The target was a putative SnoaL-like aldol condensation-catalyzing enzyme from Bacteroidota.

Target sequence: MDNKIFITEGFKKIFGTAEFDEAFLRQLFDTSYIQHVDGKTMGLEEFIQHMKLLKERTQSIHVDFRSVITEGEIVFSNHVVEALMKDGSSSVIQVIAEFRINNGKVYYCDELTHLISGDAASRDLGSAH

Starting nanobody, numbered sequentially along the chain: QVQLVETGGGLVQAGGSLRLSCAASGNISSLSSLGWYRQAPGKQRELVAAILNDGSTNYADSVQGRFTISRDNAKNAVYLQMNSLTPEDTAVYFCNAVRNINGNAIYFTDYWGQGTQVTVSS

Computed backbone of the complex, before any changes:
């Protein structure tokens, strides 16, 4: 399978329904999976729990892939996530991500995120005191 | 880091009212939203009402016009006034708080209370 299509079809299945599918995540991601997001790290179990909570909170997520490039095991993507949350908050986020794939499973991801827009309720207001 | 304590649940007859309270403590200065979820037996947990930092509110369709969420920033508390209750409102009600990381709604930490039972008899 082309690794570009593996990644883009995987995202489509993960975010294309409101249903949380733990078995599909465990099929797609290796047991040794490590994810970095803006310098923070999580393993597979933390990632699965985060995805469960995200699905519970989300009204809709749309992912638009601007560019996806592959070389060997490595996939780089530039994609935009539009999220509408059930509590009324929203975000538009650009993500630059590196994925590494071996034996039909993702074992590594490193993401940088950039907030394009969000609700005022998403902002940190703690500096006023 | 954040502790949430619900009070105000109980047994009430249909048509009656209850007011739920949730006190938040700990590192609360940067929370993005506060709200209430409920879970009836055999059902998925669902959002009831939320209040965001800018004061805007959101309600489930099933409670619109009957329930009101409000916030007291001085007491670090959120309230749910529940009017015109029906047996379909019977559930465990959970207080929820959310902290978004760098304004990013899809990367967050959330906090939950232990829940308070609301039972509406016919």
């Amino acid at each position: 399978m082309d690794n570009k299509i593996f990644i883009t079809e995987g995202f489509k299945k993960i975010f294309g329904t409101a249903e949380f599918d733990e078995a599909f995540l465990r099929q797609l991601f290796d047991t040794s999976y490590i994810q970095h997001v803006d310098g923070k790290t999580m393993g597979l179990e933390e990632f699965i729990q985060h995805m469960k909570l995200l699905k519970e909170r989300t009204q809709s997520i749309h992912v638009d892939f601007r560019s996806v490039i592959t070389e060997g095991e490595i996939v780089f993507s530039n994609h935009v996530v539009e999220a509408l949350m059930k509590d009324g908050s929203s975000s538009v986020i650009q993500v630059i991500a590196e994925f590494r794939i071996n034996n039909g499973k993702v074992y590594y991801c490193d993401e940088l995120t950039h907030l394009i827009s969000g609700d005022a309720a998403s902002r940190d207001l703690g500096s006023a005191h | 880091q954040v502790q949430l304590v619900e009070t105000g649940g109980g047994l009430v007859q249909a048509g009656g009212s209850l007011r739920l309270s949730c006190a938040a403590s700990g590192n609360i200065s940067s929370l993005s939203s506060l709200g209430w979820y409920r879970q009836a037996p055999g059902k998925q947990r669902e959002l009831v009402a939320a209040i965001l930092n800018d004061g805007s509110t959101n309600y489930a369709d099933s409670v619109q016009g009957r329930f009101t969420i409000s916030r007291d920033n001085a007491k670090n508390a959120v309230y749910l006034q529940m009017n015109s209750l029906t047996p379909e409102d019977t559930a465990v009600y959970f207080c929820n708080a959310v902290r978004n990381i760098n304004g990013n709604a899809i990367y967050f930490t959330d906090y939950w209370g232990q829940g308070t039972q609301v039972t509406v008899s016919s």

All structures and binding effects were computed rather than measured, and may be mistaken.

## Mutant 1

N53S+N100Y was predicted to improve binding over the starting nanobody. In CDR3, Asn100 had only grazed target Arg57, whereas tyrosine hydrogen-bonded to target Arg57, Asp87 and Ser89 and lay against Ser89, Ala120 and Arg123. CDR2 position 53 remained peripheral. Tyrosine's reach and polar tip probably suited this patch, although the replacements were not separated. This mutant became the current lead.

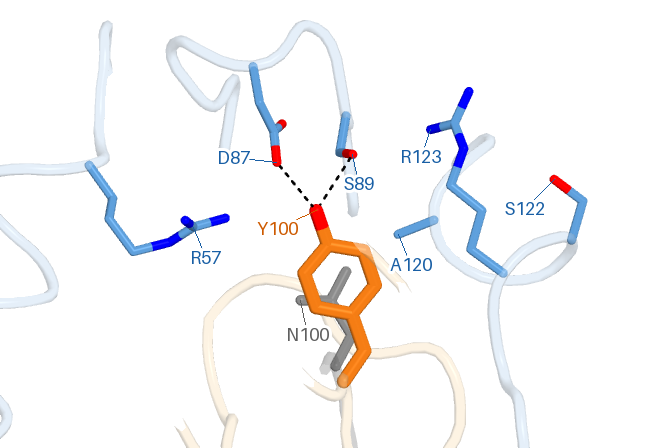
N100Y near target Arg57, Asp87, Ser89 and Arg123, with the old side chain gray, the new one orange and target residues blue. Here and below, any dashes link polar atoms that lie close in one sampled model; a bond that most other predictions lack is treated as absent in the text.

## Mutant 2

In the modelled complex, D54E+G103V was a strongly affinity-reducing change. Lengthening CDR2 Asp54 removed its salt bridge to target Arg123. CDR3 Gly103 had formed backbone hydrogen bonds with target Ala121 and Asp124, while valine merely brushed target Ile93, Leu115 and Leu125. The nanobody shifted, possibly to accommodate the branched side chain, and the mutant was dropped.

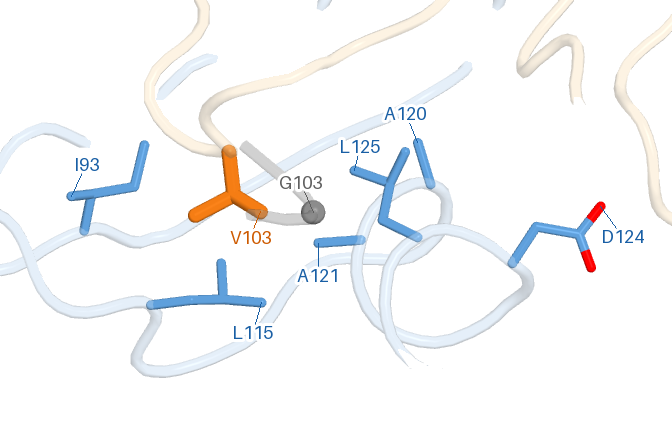
G103V with target Ile93, Leu115, Ala121 and Asp124.

## Mutant 3

S32D, modelled with the target, seemed no different as a binder and was not kept. CDR1 Ser32 had hydrogen-bonded to the backbone of target Arg123, and aspartate instead formed a salt bridge with that arginine. Binder Asp54 lost its own bridge to it, suggesting that one charge pair had simply replaced another.

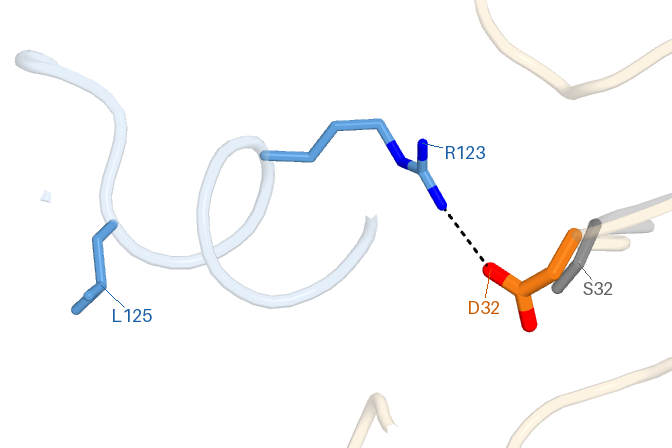
S32D with target Arg123 and Leu125.

## Mutant 4

Y107F+D110E, both in CDR3, amounted to a predicted loss for binding and was set aside. Phenylalanine preserved the ring contact with target Val37, and Glu110 exchanged a marginal contact with target Leu53 for a salt bridge to Arg57. Binder Leu52 and Asp54, however, disengaged from target Arg123, which may have outweighed the new bridge.

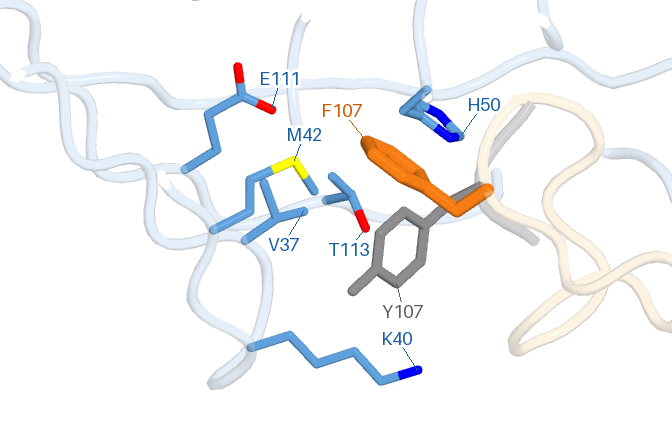
Y107F with target Val37, His50 and Glu111.

## Mutant 5

Introduced into the current lead, T109V was computed to be neutral for binding. Neither threonine nor the similarly sized valine made a lasting target contact from this CDR3 position, so the hydroxyl probably mattered little. Threonine was retained.

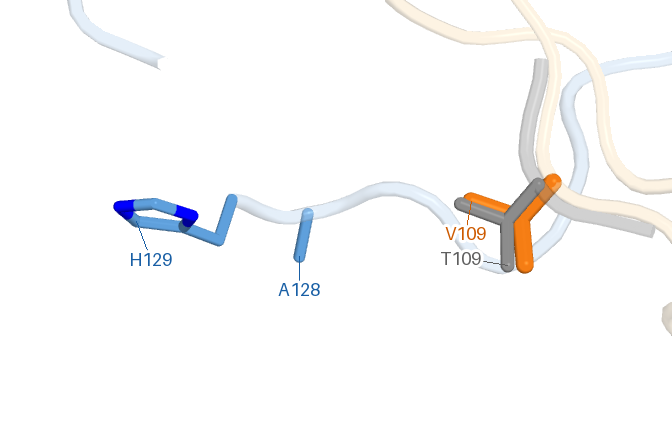
T109V with target Ala128 and His129.

## Mutant 6

The predicted effect of S53Q+F108N was to weaken binding, and it was discarded. The ring of CDR3 Phe108 had rested on a target helix, across His50, Leu53, Leu54 and Arg57. Asparagine offered only a hydrogen bond to that arginine, probably leaving the leucines poorly covered. Binder position 53 stayed at the fringe.

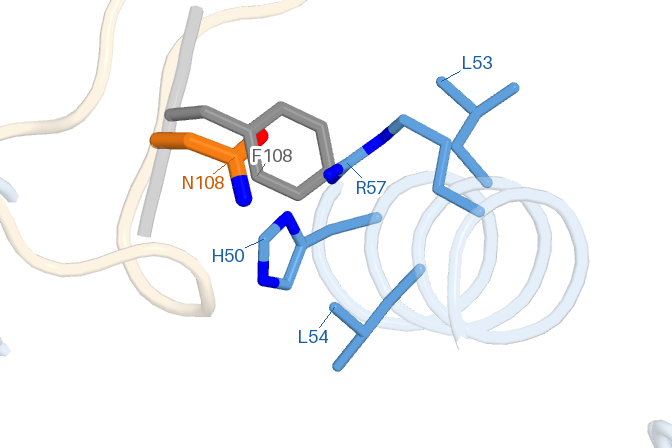
F108N with target His50, Leu53, Leu54 and Arg57.

## Mutant 7

S30N+F108L was expected to compromise binding severely and was not adopted. CDR1 position 30, previously out of contact, now skimmed target Asp124 and Ser127. Binder Leu108 kept the contact with target Arg57 but lost His50, Leu53 and Leu54, suggesting that hydrophobicity could not substitute for a broad ring.

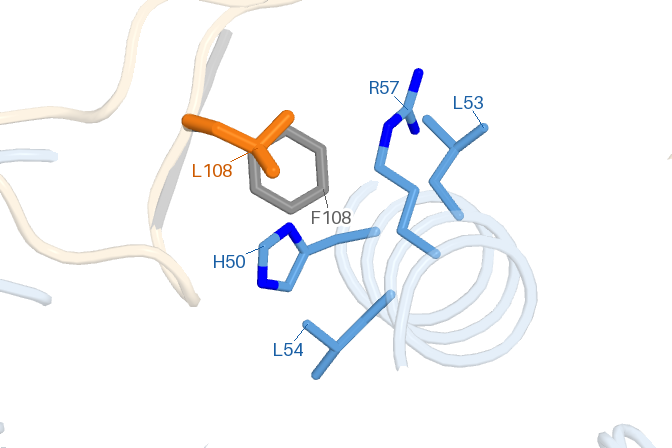
F108L with target His50, Leu53, Leu54 and Arg57.

## Mutant 8

Y100V was an affinity-reducing change in the model. The short valine sustained none of tyrosine's hydrogen bonds or packing, the nanobody moved, and binder Asp54 lost its bridge to target Arg123. This single replacement supported a contribution from binder Tyr100 itself, which was retained.

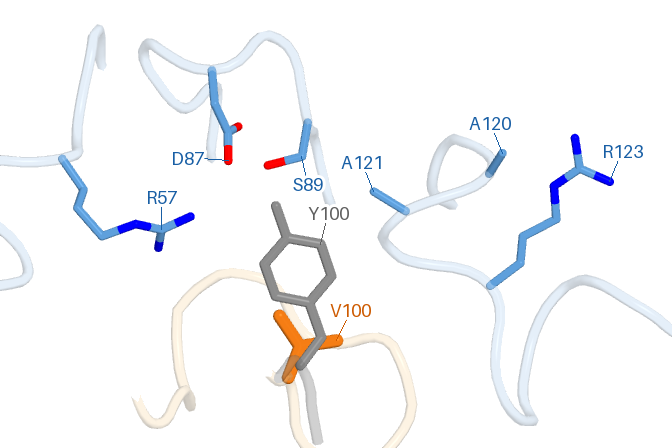
Y100V with target Arg57, Asp87, Ser89 and Arg123.

## Mutant 9

As modelled, S33N+D54Y appeared to be a much weaker binder and was dropped. CDR1 Asn33 preserved serine's hydrogen bond to target Asp87, but binder Tyr54 could only lean against target Arg123, where aspartate had paired with its charge. Binder Gly103 also lost its backbone bonds to target Ala121 and Asp124, so the bulky ring may have disturbed neighbouring contacts.

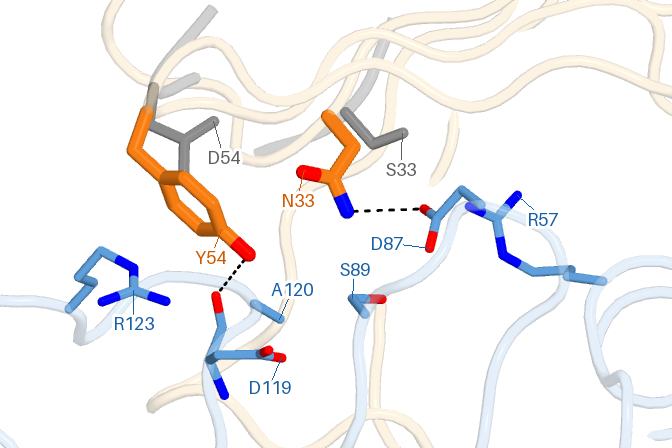
S33N+D54Y with target Asp87, Ala120 and Arg123.

## Mutant 10

G103P+N104F represented a large predicted loss for binding and was rejected. In the current lead, the Gly103 backbone bonded to target Ala121 and Asp124, and binder Asn104 rested on target Ile93. The mutant could not be placed reliably, so no new contacts explained the result. Proline, rigid and lacking an amide hydrogen, may have distorted the loop.

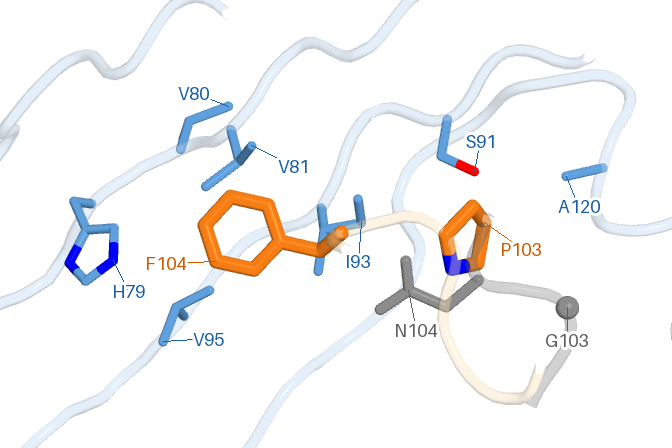
G103P+N104F overlaid on the current lead's pose, with target Val81, Ser91, Ile93 and Ala120.

## Mutant 11

Introduced into CDR3, N102T was a predicted setback and was not kept. Asparagine had lightly touched target Asp38, Leu115 and Asp124, and threonine reached only Leu115. Hydrogen bonds from binder Tyr100 to target Ser89 and from binder Gly103 to target Asp124 disappeared, suggesting an indirect effect on loop shape.

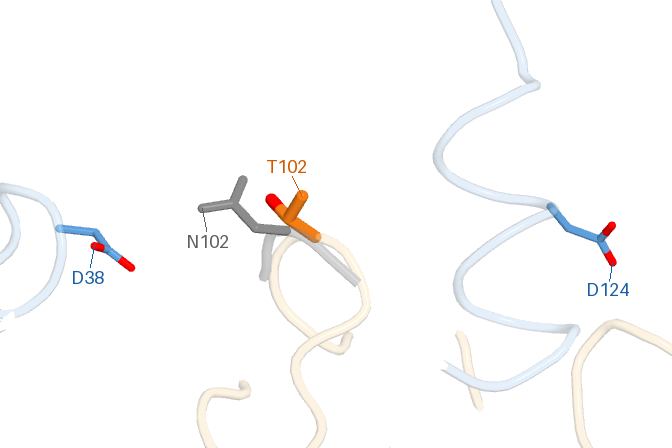
N102T with target Asp38 and Asp124.

## Mutant 12

The computed effect of S32G+S33Y was to weaken binding greatly. The CDR1 serines had hydrogen-bonded to the target's Arg123 backbone and Asp87, respectively, whereas their replacements made only glancing contacts. The nanobody shifted and its Ala50 and Asn58 lost interactions with target Asp87, perhaps because tyrosine was too large here. Both serines were retained.

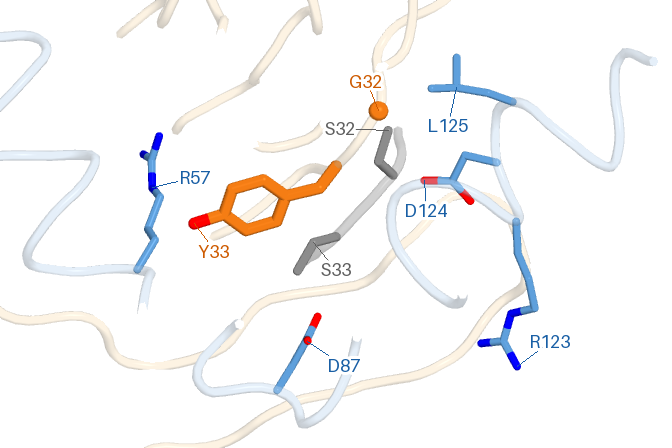
S32G+S33Y with target Arg57, Asp87, Arg123 and Asp124.

## Mutant 13

S33P+F108Y was predicted to compromise binding severely and was discarded. Binder Tyr108 preserved the ring's packing and added hydrogen bonds to the backbone of target His50 and Leu54. Binder Pro33 touched target Asp87 but could not donate serine's hydrogen bond, and binder Asn58 and Tyr100 also lost their bonds to that residue. Leaving this aspartate unsatisfied was a plausible cause.

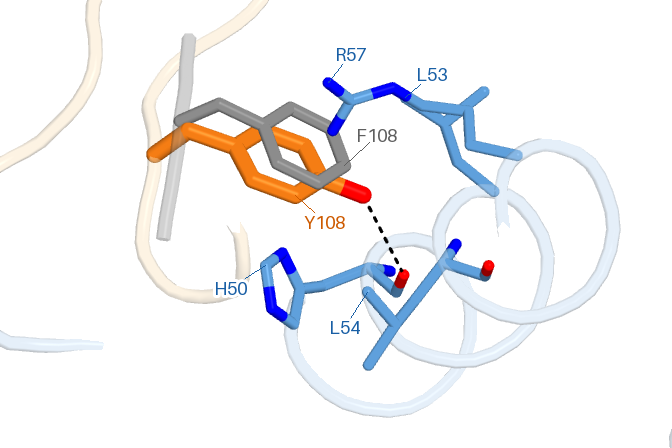
F108Y with target His50, Leu53, Leu54 and Arg57.

## Mutant 14

In the computed complex, Y100W+F108Y was an affinity-reducing change and was not adopted. Binder Tyr108 again added bonds to the target backbone. Binder Trp100 lay against target Ser89, Ala120 and Asp124 but lacked tyrosine's hydrogen bonds to Arg57, Asp87 and Ser89, suggesting that aromatic bulk alone was insufficient.

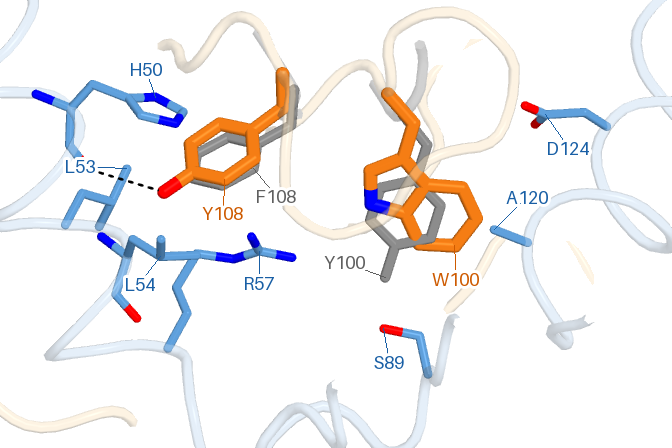
Y100W+F108Y with target His50, Leu54, Ser89, Ala120 and Asp124.

## Mutant 15

S29Y+G103M, modelled with the target, seemed a far weaker binder and was dropped. CDR1 Tyr29 reached target Asp124, where serine had made no stable contact. Binder Met103 lay against target Leu115 and Ser122, and its backbone bonded to target Ser91 instead of Ala121 and Asp124. Binder Leu52, Asn58 and Trp112 lost interactions, possibly because of the added bulk.

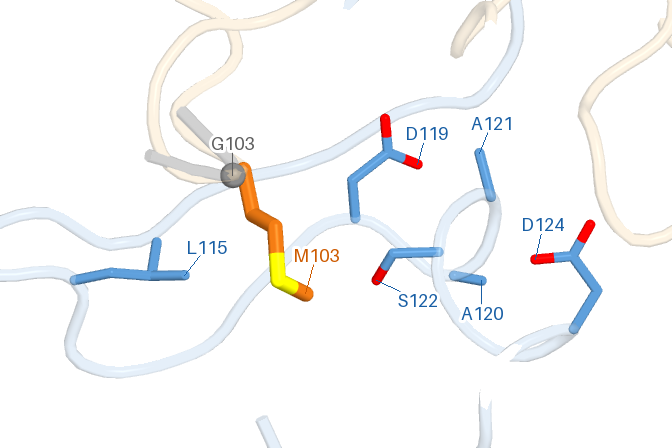
G103M with target Leu115, Ala121, Ser122 and Asp124.

## Mutant 16

Y100F+N102F amounted to a large predicted loss and was rejected. It removed the hydroxyl of binder Tyr100, a residue that had hydrogen-bonded to target Arg57, Asp87 and Ser89, and put a ring in place of the binder's lightly engaged Asn102. No dependable binding orientation emerged, leaving the cause unresolved.

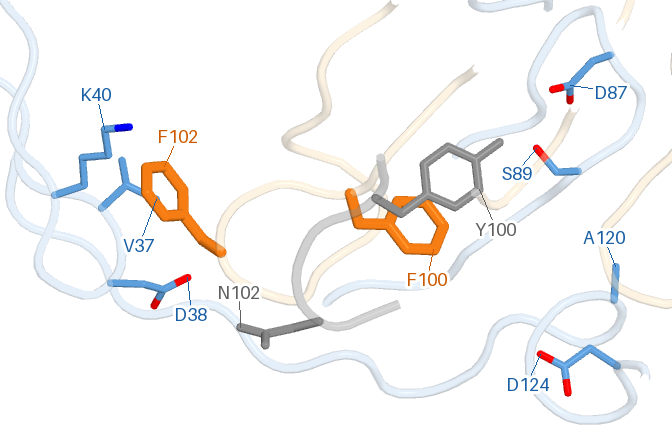
Y100F+N102F with target Asp38, Asp87, Ser89 and Asp124.

## Mutant 17

Introduced alone, A105V was a predicted improvement for binding and became the current lead. This CDR3 valine kept alanine's contact with target Met85 and backbone bond to Ser91, while extending its packing along the target strand at Ser89, Ser90 and Ser91. Binder Asn96 and Gly103 gained hydrogen bonds to target Arg57 and Ser91, respectively. The fuller fit apparently outweighed losses that included the bonds from binder Tyr100 to target Ser89 and binder Gly103 to target Ala121.

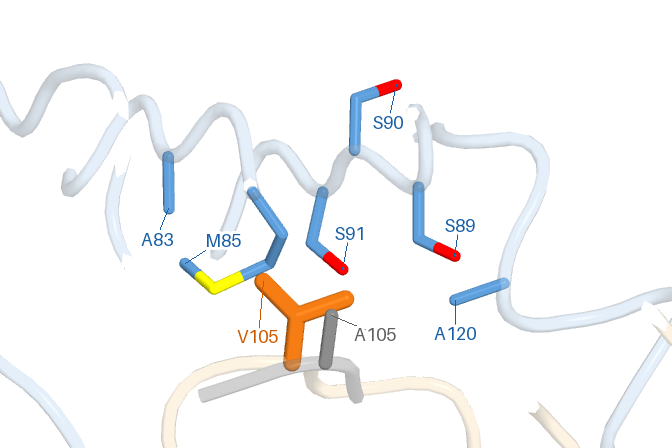
A105V with target Met85, Ser89, Ser90 and Ser91.

## Final design and target preferences

The best design carried N53S+N100Y+A105V and was predicted to bind far better than the starting nanobody, with a confidently modelled interface.

Final sequence: QVQLVETGGGLVQAGGSLRLSCAASGNISSLSSLGWYRQAPGKQRELVAAILSDGSTNYADSVQGRFTISRDNAKNAVYLQMNSLTPEDTAVYFCNAVRYINGNVIYFTDYWGQGTQVTVSS

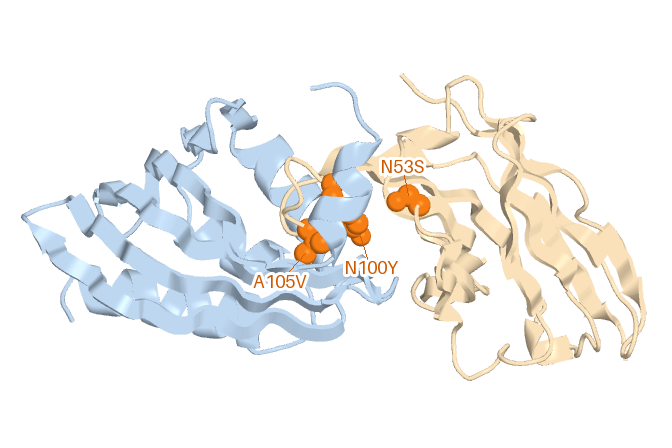
The final complex, with the target pale blue, the binder pale orange and the side chains changed by N53S+N100Y+A105V as orange spheres.

The predictions favored an interface carried largely by CDR3: a hydrogen-bonding tyrosine at 100 facing target Asp87, a compact hydrophobic valine at 105 against target Met85 and Ser89 to Ser91, and an aromatic ring at 108 over the target's His50 to Arg57 helix. Binder Ile106, never varied, supplied further nonpolar packing. Around this core, they favored a small hydrogen-bond donor at binder position 33 for target Asp87 and aspartate at binder position 54 for target Arg123.

They disfavored valine at binder position 100 and threonine at 102. Mutants that replaced binder Gly103, Ser33 or Asp54, or removed the ring at 108, also fared worse, although that evidence came only from paired replacements. New salt bridges brought no predicted benefit when an existing one was lost.